# Mutating a nanobody against adenosylmethionine decarboxylase

The nanobody covers a mostly helical surface of adenosylmethionine decarboxylase from an unclassified Tenacibaculum, where hydrophobic side chains lie among charged ones. All structures and outcomes here are computed predictions, not laboratory measurements.

Target, possibly one domain of the enzyme: MKRLGYHGLWEINDSPSELLKFEKTIKPFMDAVADTANLTVLSRNFKQFSPYGVTGVFLLSESHLSIHTWPEHGYAALDLFSCKKFNASLIKELIKEHFETETIVFTSIERGLIDRLELKSQ

Starting binder: EVQLVESGGGLVQAGGSLRLSCVASGINLSNNGNAWYRQPPGNERDWVATIVQDVTIYADSVKGRFTVSRDNAKNTLYLQMNSLEPEDTATYYCWDRKNKIWGQGTLVTVSS

Predicted starting complex, target first:
Amino acid sequence: MKRLGYHGLWEINDSPSELLKFEKTIKPFMDAVADTANLTVLSRNFKQFSPYGVTGVFLLSESHLSIHTWPEHGYAALDLFSCKKFNASLIKELIKEHFETETIVFTSIERGLIDRLELKSQ
Amino acid sequence: EVQLVESGGGLVQAGGSLRLSCVASGINLSNNGNAWYRQPPGNERDWVATIVQDVTIYADSVKGRFTVSRDNAKNTLYLQMNSLEPEDTATYYCWDRKNKIWGQGTLVTVSS
Repeated sequence: MKRLGYHGLWEINDSPSELLKFEKTIKPFMDAVADTANLTVLSRNFKQFSPYGVTGVFLLSESHLSIHTWPEHGYAALDLFSCKKFNASLIKELIKEHFETETIVFTSIERGLIDRLELKSQ
Repeated sequence: EVQLVESGGGLVQAGGSLRLSCVASGINLSNNGNAWYRQPPGNERDWVATIVQDVTIYADSVKGRFTVSRDNAKNTLYLQMNSLEPEDTATYYCWDRKNKIWGQGTLVTVSS
């Protein structure tokens, strides 16, 4: 079955609050994820919330990468949608080290199953 | 006994280079995530660089100037620091997440 994209969703739990508060910690992590997956970043957009919390969105040539953090819950949501397959296991190890947690739930969704949907080029 | 011991700090002029070493004993550093942090005088400890397997991540302030690497045979983590600036002055610590241990630190002073 042919697919147009891969969507990885990571639930990052039990991370120390300090690691989730500020853009200065989040941006380099997102850059590393994009580099690891050989993705081309076209633009980087961040919102630093008051008093704490970050939303980050990278526009990629291959689609998008985003993160939302809730320091008060020790939680972050990481999304990668890419037309290129990526090494989800390595991204999980980056999360463990950067956010100091073992509690990570990963879900993978294949998108654009055009043979299944019978989409026609004509 | 499990410990990390940093070395290679010292006084260096701006624009210069230093290589820091962090030697582990009682644990193996191979493929585990390790990091460098620094604490500037009178300030809080800041993250500098992380290495996981062959992937490296750098704080924006040091990217392009600093390189973290690991020599598994010597059980040693390195930080190569080039184009040093006075704001790089700090005590540098290595961190091992798996065992949750810090090194004792090595002082780097960059003069203008």

Numbering is sequential along each chain. Every mutation is in the binder, and each design is built from and compared with the reference, the best design so far.

## Design 1: Arg97 to Lys

Q: Arg97 in CDR3 lies against target Lys96 and forms salt bridges with target Glu97 and Glu102. Would lysine change predicted binding?

A: Yes, it weakens. No reliable complex emerges, perhaps because lysine cannot span those glutamates as arginine does here.

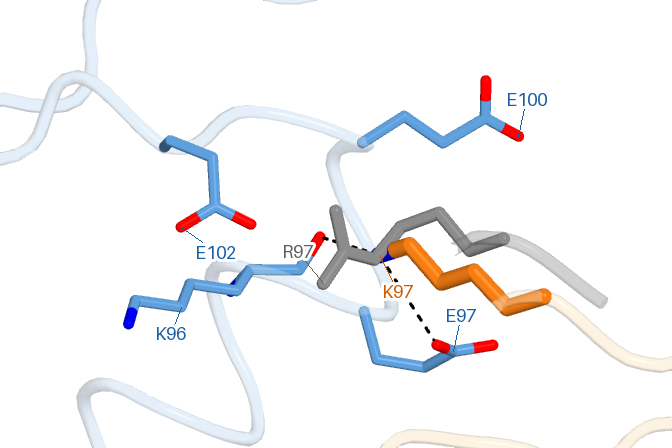
Arg97 to Lys near target Lys96, Glu97, Glu100 and Glu102, with the old side chain gray, the new orange and target residues blue. Here and below, any dashes link polar atoms that lie close in one sampled model; the description keeps to bonds found in a majority of the models.

## Design 2: Asn34 to Met

Q: Asn34 in CDR1 grazes target Glu97. Which way does methionine move predicted binding?

A: Upward, and this becomes the reference. Met34 makes no consistent target contact, so the benefit may be indirect.

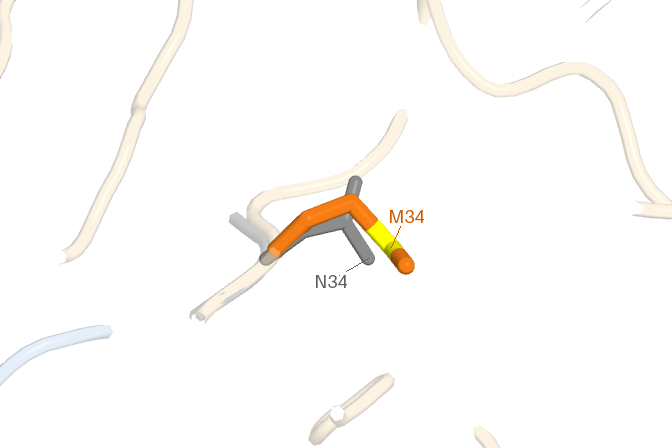
Asn34 to Met, with no target residue close enough to draw.

## Design 3: Arg97 to Lys

Q: With Met34 present, Arg97 keeps its contacts, hydrogen-bonds to the target's Lys96 backbone and meets target Glu100. Is lysine predicted to bind better or worse?

A: Much worse. The complex is again uncertain, suggesting that this background also depends on arginine's network.

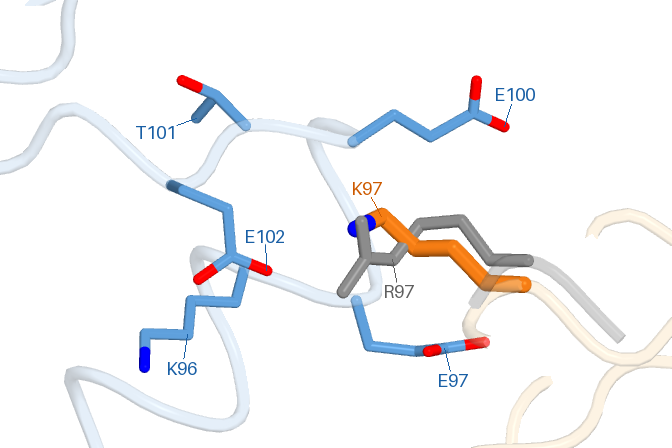
Arg97 to Lys near target Lys96, Glu97, Glu100 and Glu102.

## Design 4: Gly33 to Ser, Val52 to Tyr, Arg97 to Phe

Q: Gly33 skims target Glu97, Val52 in CDR2 rests on target Glu93, Leu94 and Glu97, and Arg97 pairs with target glutamates. What happens to predicted affinity with serine, tyrosine and phenylalanine, respectively?

A: It falls sharply, with no dependable placement. Phenylalanine cannot form salt bridges and tyrosine may crowd the helix, but their effects are not separated.

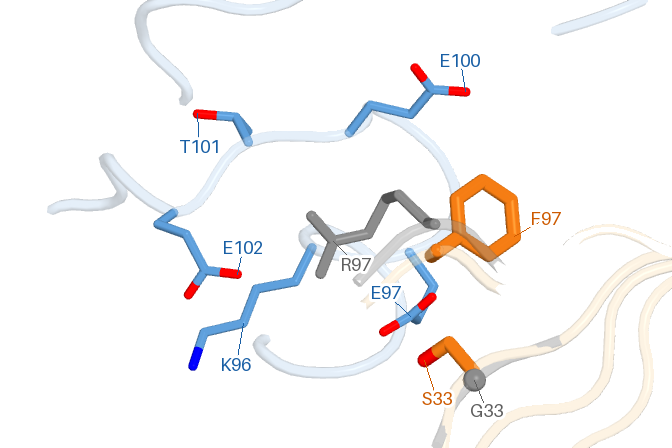
Arg97 to Phe and Gly33 to Ser, overlaid on the reference pose near target Lys96, Glu97, Glu100 and Glu102.

## Design 5: Ile57 to Glu

Q: Ile57 in CDR2 sits against target Pro28 and Ala32. Would glutamate alter predicted binding?

A: Yes, it becomes much weaker, and the model cannot settle on a complex. A charge is probably costly on this nonpolar patch.

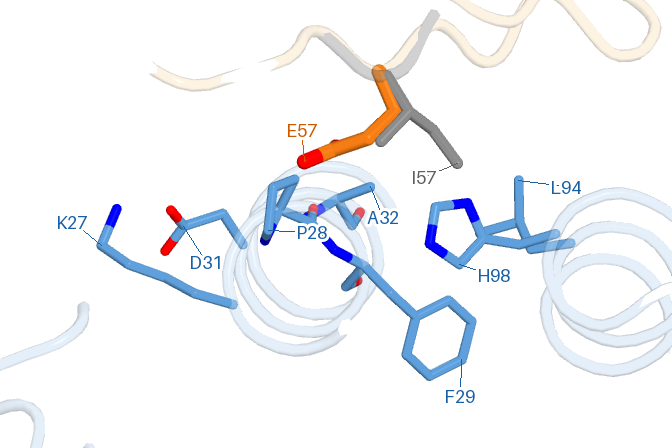
Ile57 to Glu, overlaid on the reference pose near target Pro28, Phe29, Asp31 and Ala32.

## Design 6: Tyr58 to Trp, Trp95 to Val, Arg97 to Lys

Q: Tyr58 in CDR2 brushes target Pro28, Trp95 in CDR3 brushes target Glu100, and Arg97 bridges target Glu97 and Glu102. In which direction do tryptophan, valine and lysine, respectively, shift predicted binding?

A: Strongly upward, and all three enter the reference. Trp58 still only brushes Pro28, and Val95 has no lasting contact. Lys97 forms a salt bridge with target Glu100 and hydrogen-bonds to the backbone of target Glu97 and His98. Binder Thr50 gains contacts with those last two residues.

Lysine alone did poorly, so its value appears to depend on its companions. Removing bulky Trp95 may let it settle differently, though no mutation can take sole credit.

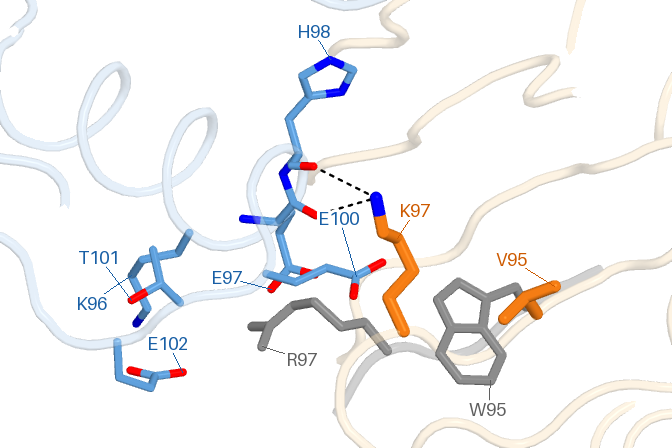
Arg97 to Lys and Trp95 to Val near target Glu97, His98, Glu100 and Glu102.

## Design 7: Thr50 to Ser

Q: Thr50 in CDR2 touches target Glu97 and hydrogen-bonds to target His98. Is predicted binding better or worse with serine?

A: Better, and Ser50 joins the reference. It only grazes Glu97, and binder Ile57 loses a contact with target Phe29. These losses do not explain the gain.

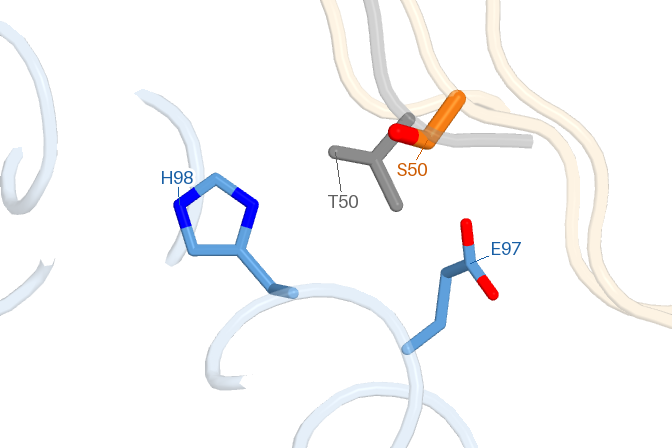
Thr50 to Ser near target Glu97 and His98.

## Design 8: Gly33 to Thr

Q: Gly33 in CDR1 lightly touches target Glu97. What does threonine do to predicted affinity?

A: Affinity falls. Thr33 presses on Glu97, while binder Lys97 loses its hydrogen bond to that residue's backbone and its close fit against target Glu100. The added bulk may displace the lysine, outweighing contacts gained elsewhere.

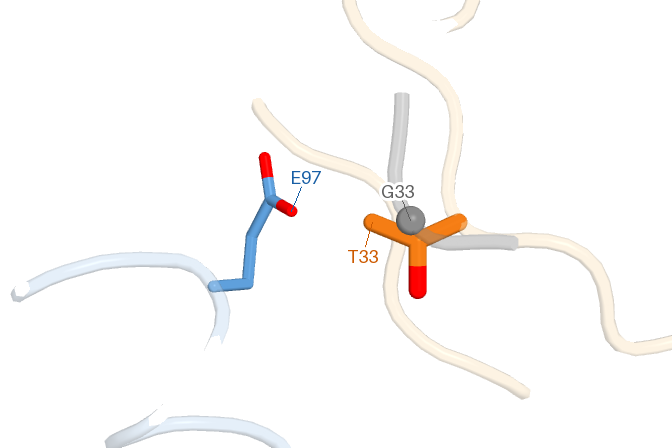
Gly33 to Thr beside target Glu97.

## Design 9: Asn31 to Asp, Val95 to Trp, Lys97 to Arg

Q: Asn31 in CDR1 and Val95 lack steady target contacts, while Lys97 engages target Glu100 and the Glu97 backbone. Would aspartate, tryptophan and arginine, respectively, change predicted binding?

A: Yes, it is far weaker. Asp31 and Trp95 make no consistent contact, and Arg97 returns to salt bridges with target Glu97 and Glu102. The lysine arrangement may be preferable, although extra negative charge facing an acidic surface could also hurt.

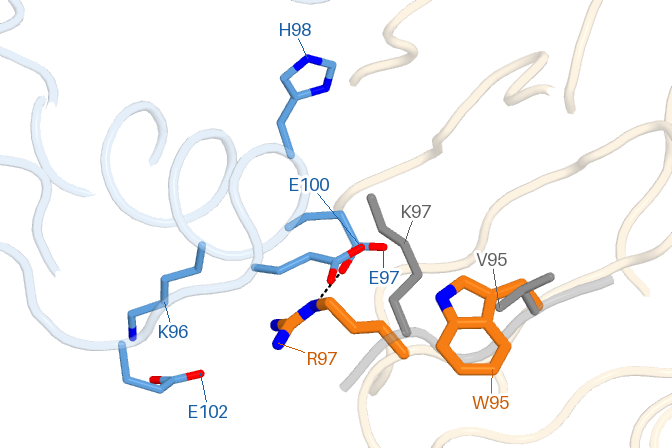
Lys97 to Arg and Val95 to Trp near target Glu97, Glu100 and Glu102.

## Design 10: Gly33 to Lys, Met34 to Gln, Ile57 to Thr

Q: Gly33 and Met34 skim target Glu97 in this reference, and Ile57 covers target Pro28, Ala32 and His98. Which way do lysine, glutamine and threonine, respectively, move predicted binding?

A: Steeply downward, leaving no trustworthy complex. Crowding at 33 and lost hydrophobic character at 34 or 57 are all plausible causes.

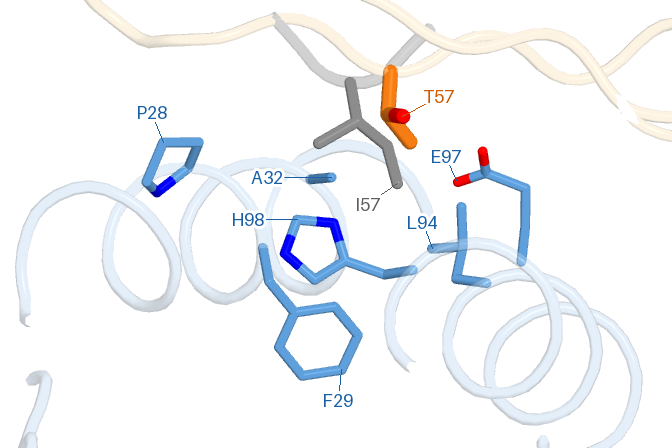
Ile57 to Thr near target Pro28, Phe29, Ala32 and His98.

## Design 11: Asn28 to Thr

Q: Asn28 in CDR1 has no regular target contact. Is the binder expected to bind better or worse with threonine?

A: Worse. Thr28 also stays clear, but binder Lys97 loses its backbone hydrogen bond and binder Lys63 its salt bridge with target Asp31. Other contacts appear, including binder Asn32 with target Glu93, so a change in loop shape may shift the interface.

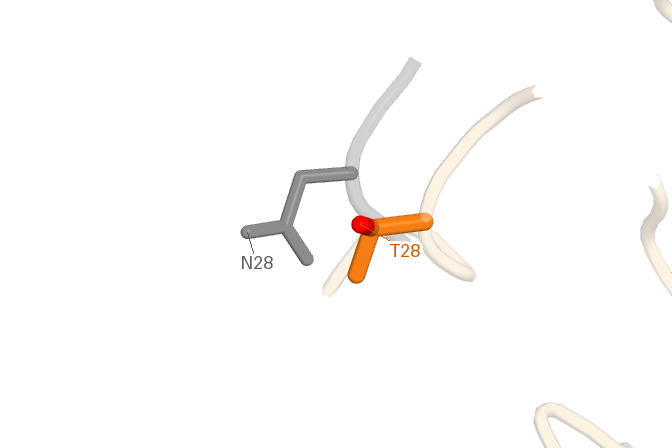
Asn28 to Thr, with no target residue near enough to show.

## Design 12: Ile57 to Gln

Q: Ile57 rests on target Pro28, Ala32 and His98. What happens to predicted affinity with glutamine?

A: It drops greatly, and the binder's placement becomes uncertain. Glutamine is neutral, so polarity even without charge seems unwelcome here.

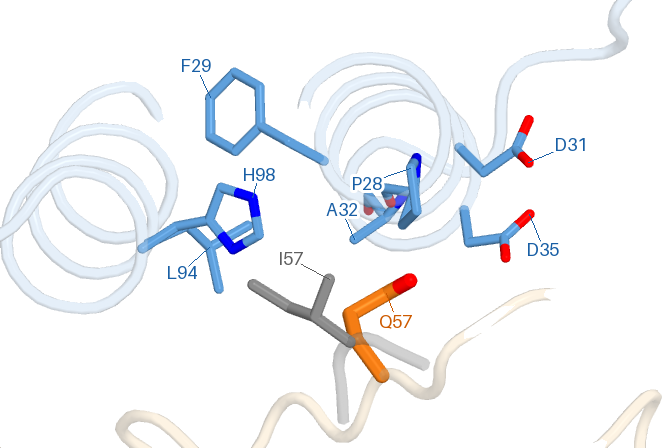
Ile57 to Gln, overlaid on the reference pose near target Pro28, Ala32 and His98.

## Design 13: Met34 to Asn, Val55 to Ile, Lys97 to Arg

Q: Met34 grazes target Glu97, Val55 in CDR2 meets target Leu90 and Leu94, and Lys97 holds target Glu100 and the Glu97 backbone. Would asparagine, isoleucine and arginine, respectively, alter predicted binding?

A: Yes, it weakens greatly. Asn34 makes a backbone hydrogen bond with Glu97, and Ile55 also reaches target Thr36. Arg97 keeps the Glu100 salt bridge but not lysine's backbone bond, and binder Lys63 loses target Asp31. Undoing Met34 and Lys97 may outweigh the added contacts, though no cause is isolated.

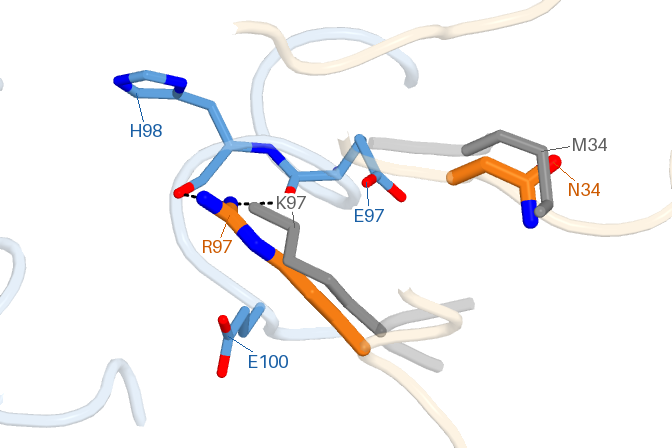
Lys97 to Arg and Met34 to Asn near target Glu97, His98 and Glu100.

## Design 14: Ile57 to Leu

Q: Ile57 contacts target Pro28, Ala32 and His98. In which direction does leucine move predicted binding?

A: Neither way appreciably, so Ile57 stays. Leu57 trades Pro28 for target Phe29 and keeps the others. Hydrophobic character seems to matter more than branching.

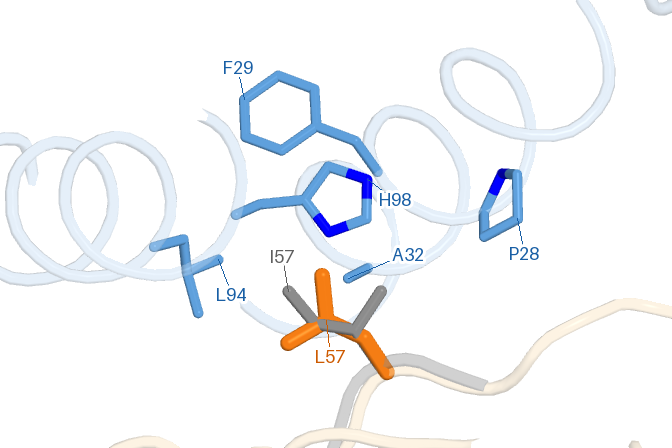
Ile57 to Leu near target Pro28, Phe29, Ala32 and His98.

## Design 15: Ser50 to Ile

Q: Ser50 just reaches target Glu97. Is predicted binding better or worse with isoleucine?

A: About the same, so Ser50 stays. Ile50 skims target Glu97 and His98, while binder Lys63 switches from target Asp31 to Asp35. Neither small size nor a hydroxyl appears essential at 50.

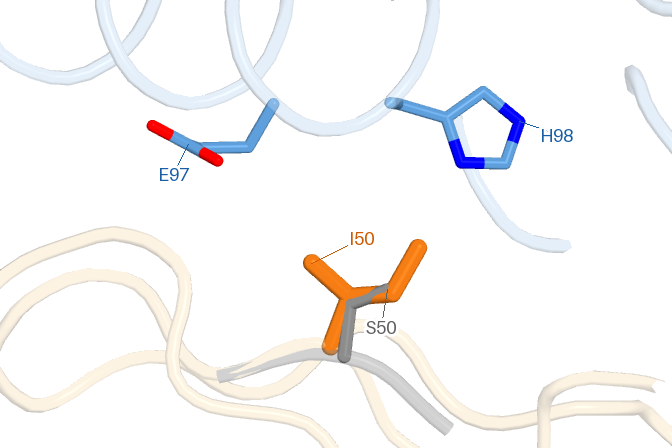
Ser50 to Ile near target Glu97 and His98.

## Design 16: Val55 to Tyr

Q: Val55 nestles against target Leu90 and Leu94. What does tyrosine do to predicted affinity?

A: Affinity falls markedly. Tyr55 leaves the leucines for target Ala32 and Thr36, and binder Lys63 loses its salt bridge. The ring is probably too large for valine's place.

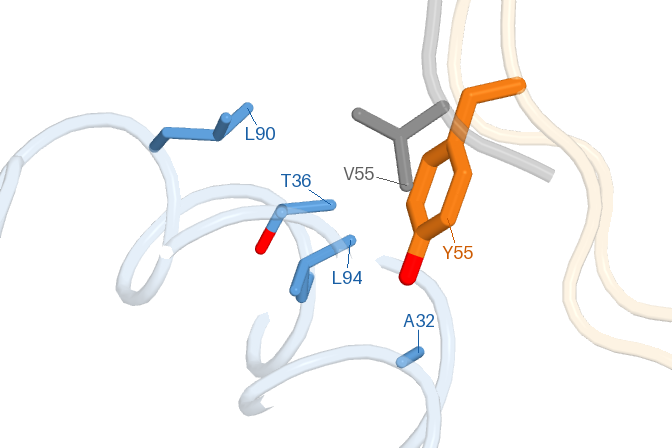
Val55 to Tyr near target Ala32, Thr36, Leu90 and Leu94.

## Design 17: Lys97 to Thr

Q: Lys97 pairs with target Glu100 and hydrogen-bonds to the target's Glu97 backbone. Would threonine change predicted binding?

A: Yes, it is much weaker. Thr97 touches both glutamates and hydrogen-bonds to Glu97, but forms no salt bridge. The missing positive charge is the likely cost.

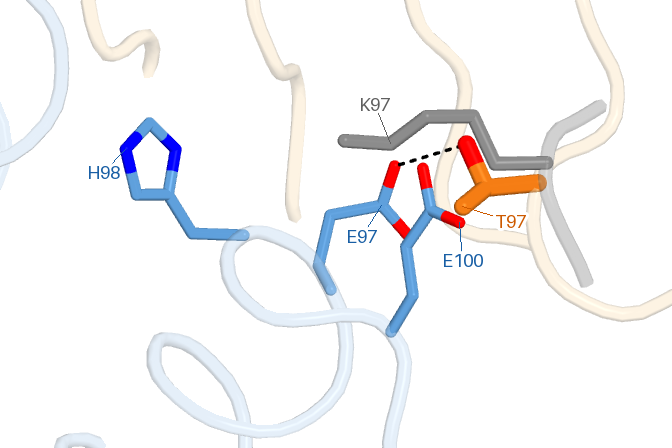
Lys97 to Thr near target Glu97, His98 and Glu100.

## What this target wants

Design 7 is the best overall, with a confidently modelled interface and far better predicted binding than the start. It carries Asn34 to Met, Thr50 to Ser, Tyr58 to Trp, Trp95 to Val and Arg97 to Lys.

Final binder: EVQLVESGGGLVQAGGSLRLSCVASGINLSNNGMAWYRQPPGNERDWVASIVQDVTIWADSVKGRFTVSRDNAKNTLYLQMNSLEPEDTATYYCVDKKNKIWGQGTLVTVSS

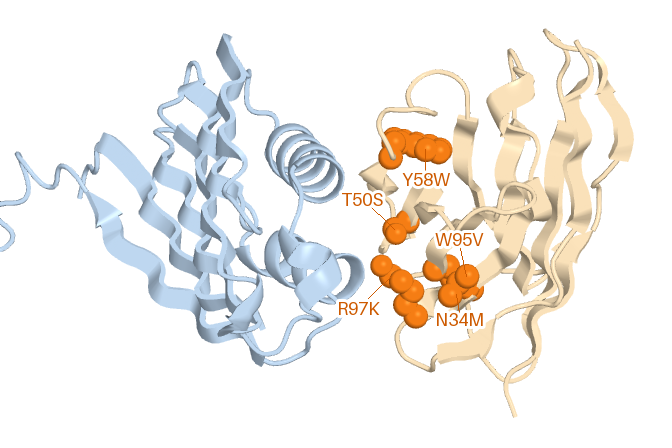
The final complex, with the target pale blue, the binder pale orange and mutated side chains as orange spheres.

The predictions favor aliphatic CDR2 side chains against the target's helices: isoleucine or leucine at binder position 57 by target Ala32 and His98, and valine at 55 on target Leu90 and Leu94. Binder Val52 also rests on Leu94 but was never changed alone. In the framework, Trp47 covers target Pro28 and His98, while Asp60 and Lys63 pair with target Lys27 and Asp31, respectively; none of these was mutated.

At the acidic edge around target Glu97 and Glu100, the predictions favor a positive charge at binder position 97, with lysine succeeding only alongside Val95 and Trp58. They also favor Gly33, Met34 and Asn28 in CDR1, and serine or isoleucine at 50. They disfavor polar residues at 57, tyrosine at 55, added bulk at 33 and an uncharged side chain at 97.